Nanobody design against a Lactiplantibacillus plantarum transcription regulator

The surface this nanobody covers is a helical stretch and the adjoining loop on a transcription regulator from Lactiplantibacillus plantarum. However plausible they look, the structures and binding effects here are all predictions, not measurements.

Target sequence: MFTITATAQKYGVSNNALRYYESVGLIGPIKRDQNGIRQFSASDQEMVNRIVHLRQLGASIKEIQQYSFRPEEVTLERTVALKKISVTSKRRSRSTRGAN

Starting nanobody: QVQLQESGGGLVQPGGSLRLSCAASGSISGNNVMGWYRQTPGNQRELVATITYYGRAYYADSLKGRFTISRENAENTVYLQMNSLKPEDTAIYYCKYEYYENEDTSREYWGQGTQVTVSS

The two are predicted to dock like this:
């Protein structure tokens, strides 16, 4: 069981990102201890890892949400990887061209 | 831009009950977290209860068993059922709406508050 901060550090995201993923239903519900502190289980951390991976491949949160209710998770990763190959050089400039 | 409308506060005798409501309107996004906080003069605002979009509730330890939070997602409304009220529950009760826009950005909105007074 990891705290939100430990989980964020492990997977290279912010605490806000993890709360965001929970709020949109991509992870969780995350159990809380007697003091109200979030405790990320091993399975929660595996899901965080997967979301981070898909985001690095360029998947939008909406795309991940749409596939989270389907058993064909490999299909989403393949689709996103193909999109990332075609777009990567332009999206990484931080010019915010709105390419998702 | 979310507007929160609280209602249901008022004066009640010890041992009584009240039901607070908070309706959210405006640019409502799904997957929000709503909750209730309370404040007495000279003190910090304290958590009473929160409820996630999917219905998981969390309560301050001292209030567990007397208060119940619930929500109606179709109406974007959160409720606080307060039973067995005590004079120490006297406070202004504030509704809070939290929305996480993305990994970097979140927004929070507060209502104006509704007074709950418990006195004999």
């Amino acid at each position: 069981m990891f705290t939100i901060t430990a989980t964020a550090q492990k997977y290279g995201v912010s605490n806000n990102a993890l709360r965001y993923y929970e709020s949109v239903g991509l992870i969780g519900p995350i159990k809380r201890d007697q003091n109200g502190i979030r405790q990320f289980s091993a399975s929660d951390q595996e899901m965080v890892n997967r979301i981070v991976h898909l985001r690095q491949l360029g998947a939008s949160i909406k795309e991940i949400q749409q596939y989270s209710f389907r058993p064909e998770e490999v299909t989403l990763e393949r689709t996103v990887a193909l999109k990332k190959i075609s777009v990567t050089s332009k999206r990484r400039s931080r010019s915010t061209r709105g390419a998702n | 831009q979310v507007q929160l409308q609280e209602s249901g506060g008022g004066l009640v005798q010890p041992g009584g009950s009240l039901r607070l409501s908070c309706a959210a309107s405006g640019s409502i996004s799904g997957n929000n977290v709503m909750g209730w906080y309370r404040q007495t003069p000279g003190n910090q605002r304290e958590l009473v209860a929160t409820i996630t979009y999917y219905g998981r509730a969390y309560y301050a330890d001292s209030l567990k068993g007397r208060f119940t939070i619930s929500r109606e997602n179709a109406e974007n409304t959160v409720y606080l059922q307060m039973n067995s009220l005590k004079p120490e529950d006297t406070a202004i009760y504030y509704c809070k709406y939290e929305y996480y826009e993305n990994e970097d950005t979140s927004r929070e909105y507060w209502g104006q508050g509704t007074q709950v007074t418990v006195s004999s």

Numbering is sequential along each chain, with no antibody scheme applied. Each candidate is made from, and compared with, the template, meaning the best design up to that point. All changes are in the binder.

1. The S106G variant, changed in CDR3, is predicted to bind more strongly than the starting nanobody. The starting design cannot be placed reliably on the target, whereas this one settles with the G106 backbone hydrogen-bonded to target N16. Glycine may let the loop turn or approach in a way that a side chain hinders. This becomes the template.

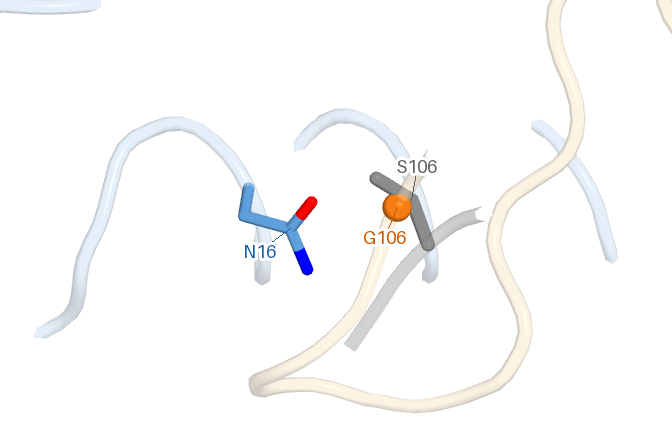
S106G beside target N16, with the old side chain in gray, the new in orange and target residues in blue. The close-ups each come from a single predicted structure, whose polar contacts are dashed; the text counts only contacts that most of the models share.

2. N102H, also in CDR3, yields a far looser binder in the prediction. N102 hydrogen-bonds through its backbone to target N16, but with histidine no dependable complex emerges. Histidine has the same backbone groups, so that contact alone does not explain the loss.

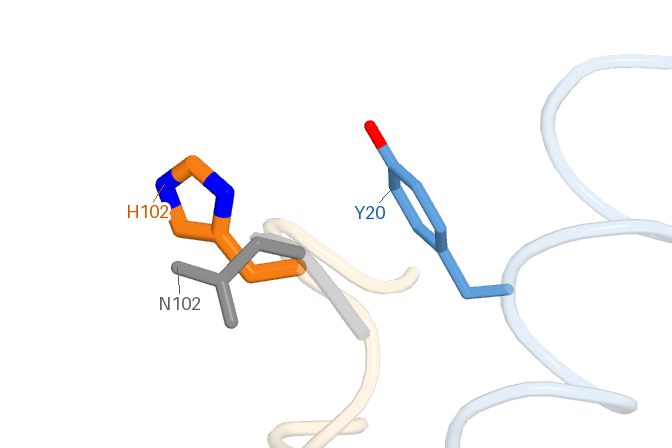
N102H with target Y20.

3. Following E103L in CDR3, the target is expected to be bound far worse. The backbone of E103 hydrogen-bonds to target N16 and A17, and the residue lies against A17, Y20 and Y21, with a hydrogen bond to Y21 and a salt bridge to R55. The leucine variant has no settled placement, presumably because a hydrocarbon cannot replace the carboxylate's polar bonds.

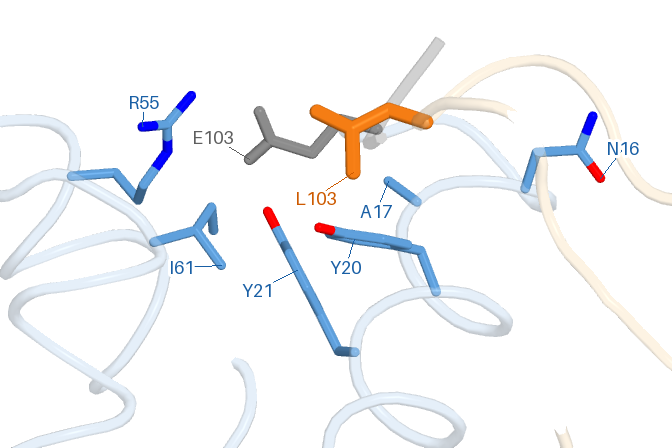
E103L among target N16, A17, Y20, Y21 and R55.

4. In the N102I variant, the binder's modelled hold is much weaker. The backbone bond to target N16 again disappears along with any trustworthy docking. Since histidine and isoleucine both fare badly, small, polar asparagine may be helping to shape the loop.

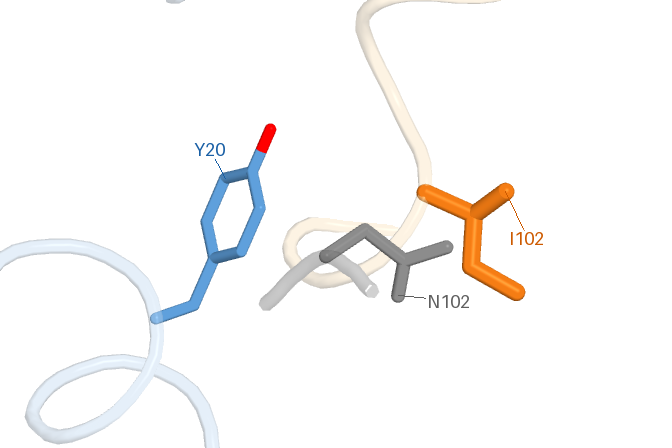
N102I with target Y20.

5. Under Y100W, N102F and D104Y together, predicted affinity falls steeply. In the template, Y100 rests against target N16, R19 and Y20, N102 bonds to N16, and D104 only grazes it. With these larger aromatics in CDR3, the model finds no convincing arrangement. Crowding is plausible, but the blame cannot be apportioned.

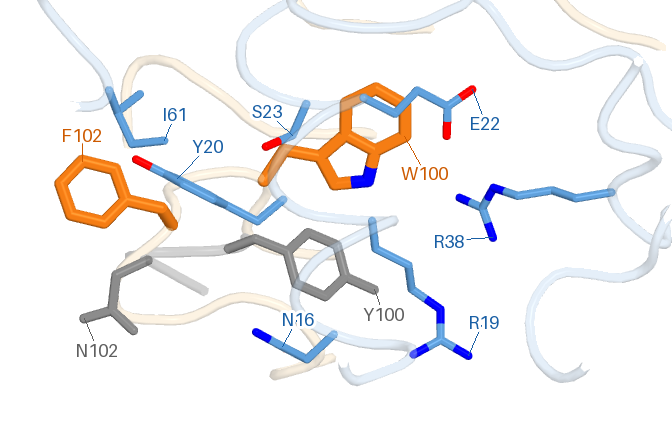
Y100W and N102F, overlaid on the template's pose, near target N16, R19 and Y20.

6. Y100N, E103P and D104E versus the template: the variant is computed to bind far more weakly. Its position on the target becomes uncertain. Asparagine gives up the ring that meets target R19 and Y20, while proline lacks both the carboxylate for R55 and a backbone NH. Either could matter, as could lengthening the peripheral D104.

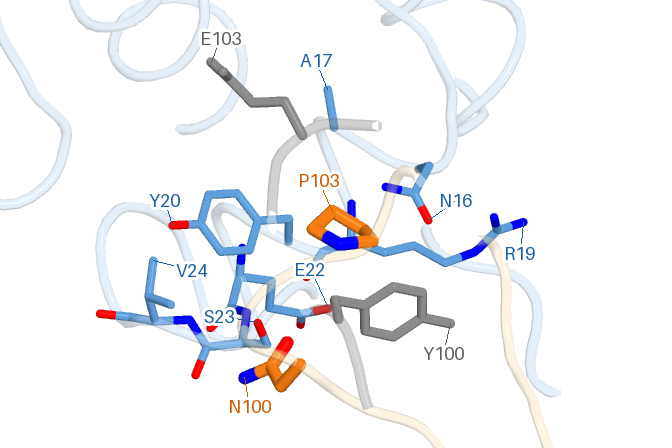
E103P and Y100N, overlaid on the template's pose, near target N16, A17, R19 and Y20.

7. The N31P variant, changed in CDR1, is expected to bind about as strongly as the template. Asparagine only brushes target S23, while proline sits against V24. Elsewhere, binder L47 gains a backbone hydrogen bond with target Q34, T50 meets R32, and Y54 hydrogen-bonds to Q65. These extra contacts bring no clear benefit, and the change is not kept.

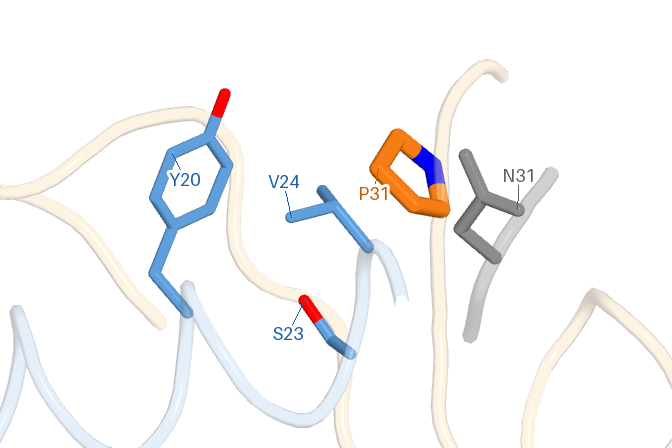
N31P beside target Y20, S23 and V24.

8. Y100K yields a much looser binder, according to the model. Tyrosine's fit against target N16, R19 and Y20 is lost, and the complex is no longer well defined. Lysine has no flat face to offer and would bring positive charge near R19, both likely drawbacks.

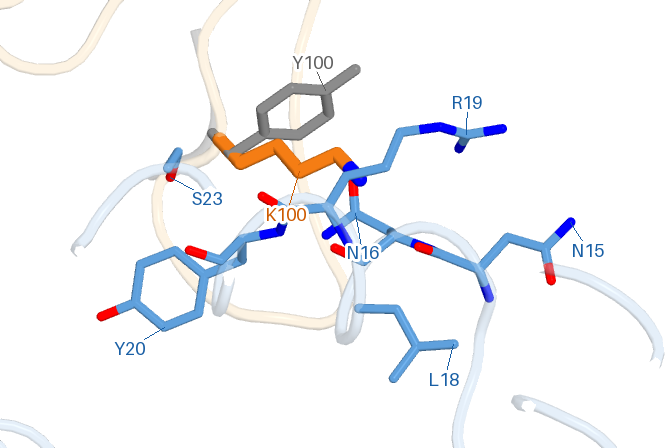
Y100K, overlaid on the template's pose, near target N16, R19 and Y20.

9. Following Y58R in CDR2, the target is predicted to be bound worse. Tyrosine lies against target P29, and arginine reaches both P29 and K31. The broader contact does not help, perhaps because it trades an aromatic ring for a positive charge beside a lysine.

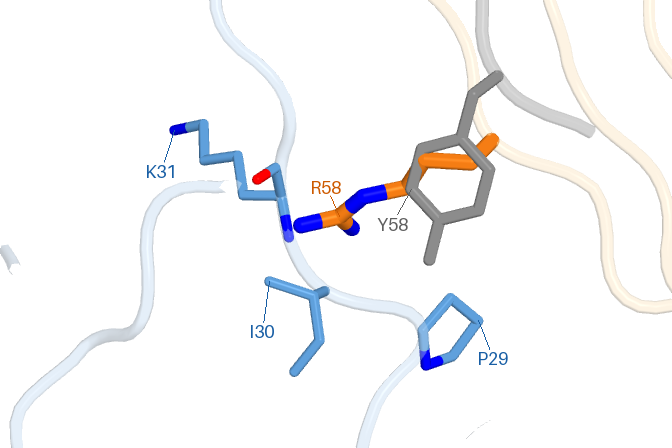
Y58R beside target P29, I30 and K31.

10. In the V33I variant, changed in CDR1, the predicted hold is stronger. Valine makes no persistent contact, but isoleucine reaches target E22 and S23, so its extra carbon seems to fill a gap. Binder Q44 also gains a hydrogen bond to target N35, L47 a backbone bond with Q34, and T50 a contact with R32. This is the new template.

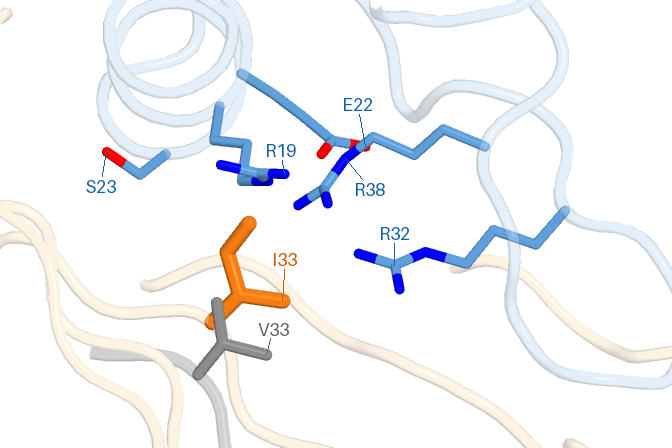
V33I facing target R19, E22 and S23.

11. Under E101D, E103N and G106T, computed affinity drops sharply. E101 only skims target Y20, but E103 bridges to R55 and bonds to Y21, and G106 bonds to N16. The variant cannot be docked with any assurance. Losing the charge at 103 and adding a branched side chain at 106 are both suspects, though neither is isolated here.

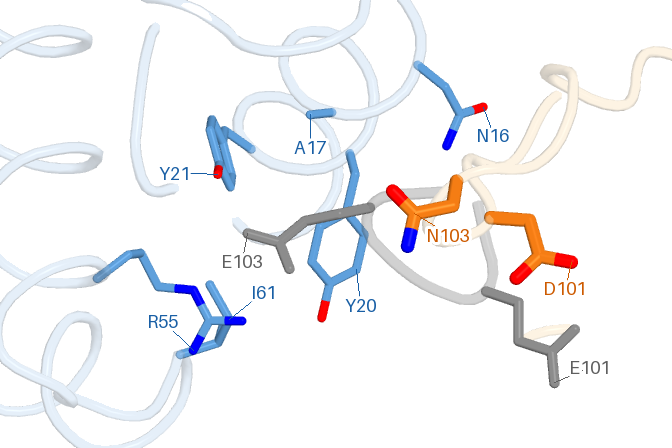
E103N and E101D, overlaid on the template's pose, near target Y20, Y21 and R55.

12. T105D versus the template: the variant is expected to bind more weakly. Threonine and aspartate at this CDR3 position both make only glancing contact with target N16, so the contacts leave the decline unexplained.

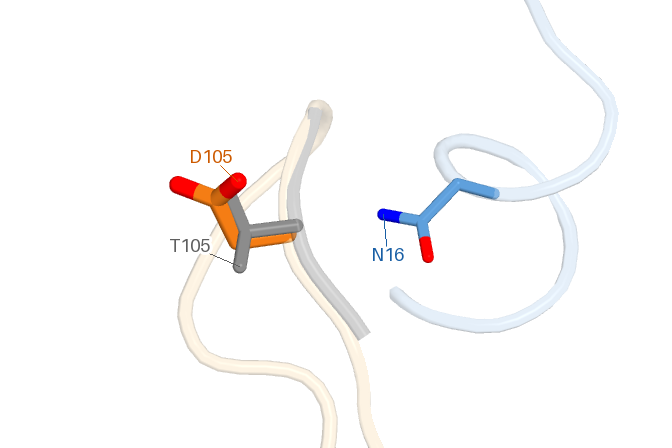
T105D beside target N16.

13. The G106L variant is predicted to bind far less strongly. The nanobody takes up a different pose, with leucine against target Y20 and I61 in place of glycine's backbone bond to N16. I read that hydrophobic contact as a sign that leucine does not fit the original arrangement.

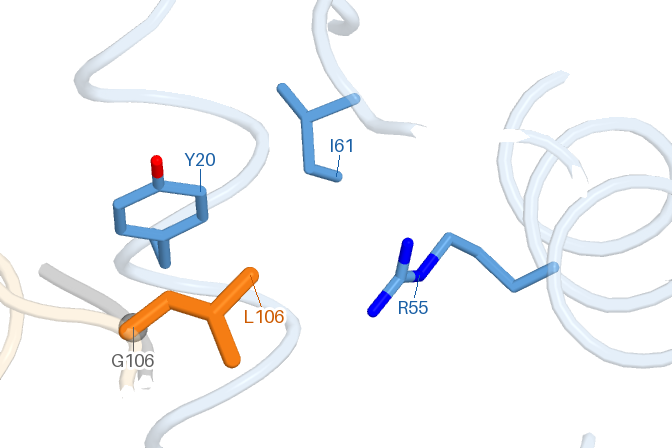
G106L, with the template overlaid on the new pose, near target Y20, R55 and I61.

14. G106H yields a far looser binder in the model. The backbone bond to target N16 goes, and no credible alternative pose appears. A polar ring is no remedy for leucine's problem, which suggests that bulk is the difficulty.

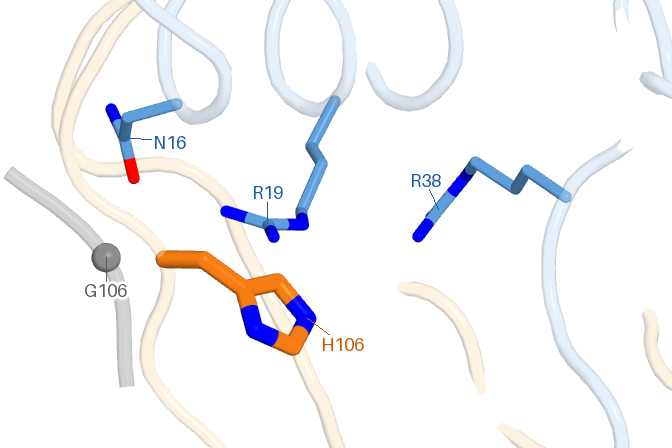
G106H, overlaid on the template's pose, near target N16, R19 and R38.

15. Following N31T in CDR1, with Y54Q and Y58F in CDR2, the target is predicted to be bound better. N31 touches only target V24, whereas threonine meets Y20, S23 and V24 and hydrogen-bonds to the S23 backbone. Q54 keeps tyrosine's contact with V24 and adds a bond to the G25 backbone. F58 stays against K31 and R32 but gives up P29 and tyrosine's bond to the R32 backbone. Hydrogen bonds from binder Y37 to target R32 and from Q44 to N35 also go. The new backbone bonds may outweigh these losses, though no single change can be credited. All three enter the template.

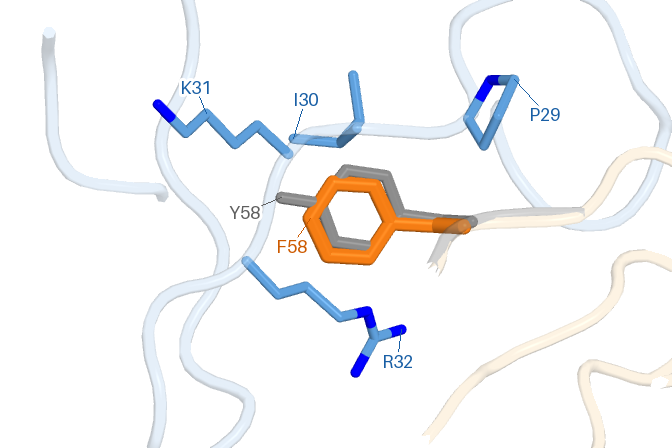
Y58F beside target P29, K31 and R32.

16. In the E98Q variant, changed in CDR3, the computed hold is far weaker. Glutamate forms salt bridges with target R32 and R38, and with glutamine the docking becomes unreliable. The side chains are nearly the same shape, so the charge is very likely what counts.

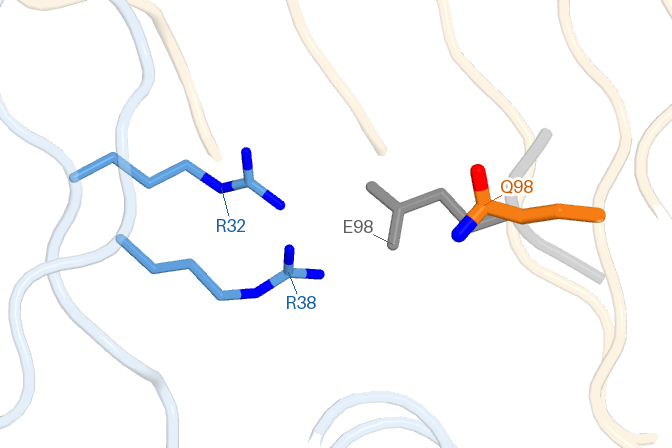
E98Q facing target R32 and R38.

17. Under T50Y in CDR2, with Y100G and E103D, modelled affinity falls a long way. In the template, T50 meets target R32, Y100 covers R19, Y20 and S23, and E103 reaches Y21 and R55. The variant finds no secure seat. Added bulk at 50, the missing ring at 100 and a shorter acid at 103 could each contribute.

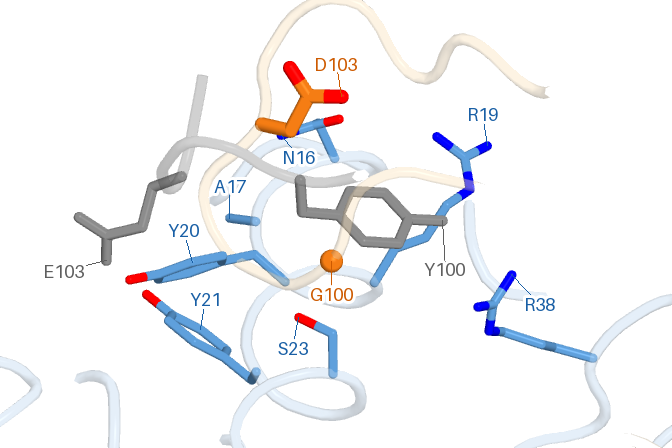
E103D and Y100G, overlaid on the template's pose, near target R19, Y20, Y21 and R55.

18. G106V versus the template: the variant is predicted to bind much more weakly. Valine contacts target N16 and R19, but binder residues 102, 103 and 106 lose their backbone bonds to N16. New bonds from Y100 to target R38 and from the D104 backbone to N16 evidently do not compensate. Even a modest side chain seems to disturb the loop's fit.

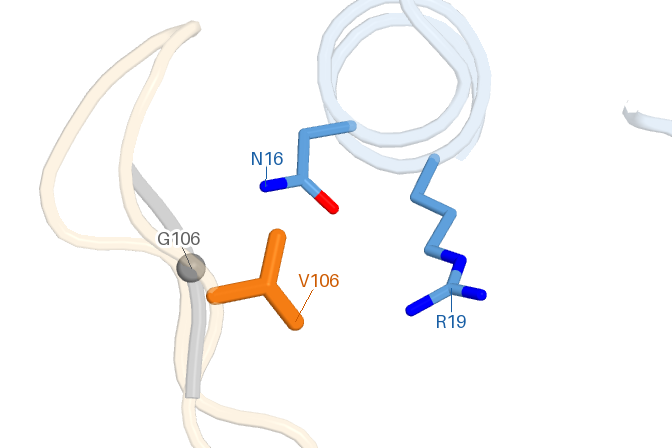
G106V beside target N16 and R19.

19. The I33V variant is computed to bind less strongly. Isoleucine spans target E22 and S23, while valine reaches only S23. The reversal supports the idea that the extra carbon fills useful space, and I33 stays.

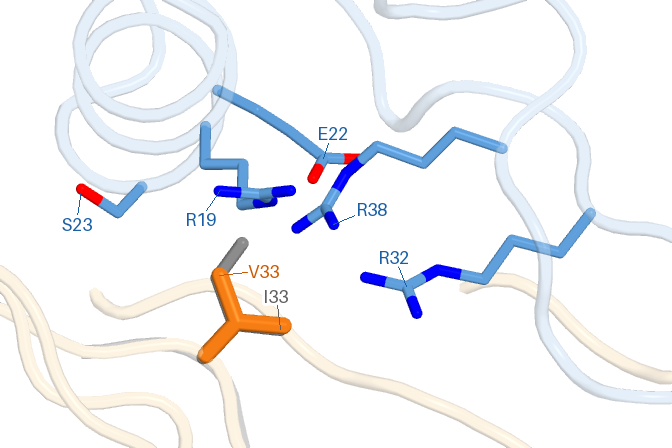
I33V facing target R19, E22 and S23.

The best design overall is candidate 15, carrying N31T, V33I, Y54Q, Y58F and S106G. It has a confidently modelled interface and is predicted to bind far better than the start.

Final nanobody: QVQLQESGGGLVQPGGSLRLSCAASGSISGTNIMGWYRQTPGNQRELVATITYQGRAFYADSLKGRFTISRENAENTVYLQMNSLKPEDTAIYYCKYEYYENEDTGREYWGQGTQVTVSS

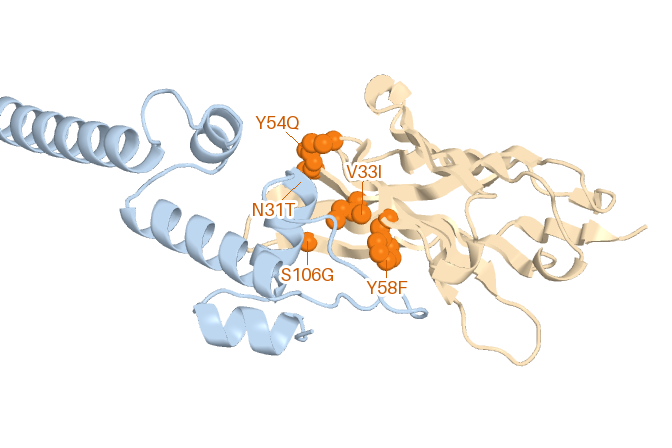
The final complex, target pale blue and binder pale orange, with side chains that differ from the start as orange spheres.

The predictions favor a binder whose CDR3 answers the target's arginines with glutamates: E98 for R32 and R38, and E103 for R55 and nearby Y21. They also favor tyrosine at 100 against target R19, Y20 and S23, with asparagine at 102 and glycine at 106 presenting backbone to N16. Beyond CDR3, isoleucine at 33 fits against target E22 and S23. T31, Q54 and F58 are favored as a set, the polar pair bonding to target backbone and the ring lying along K31 and R32. What the models discourage is removing either acid, adding a side chain at 106, bulk at 102, aspartate at 105, or positive charge at 58 or 100.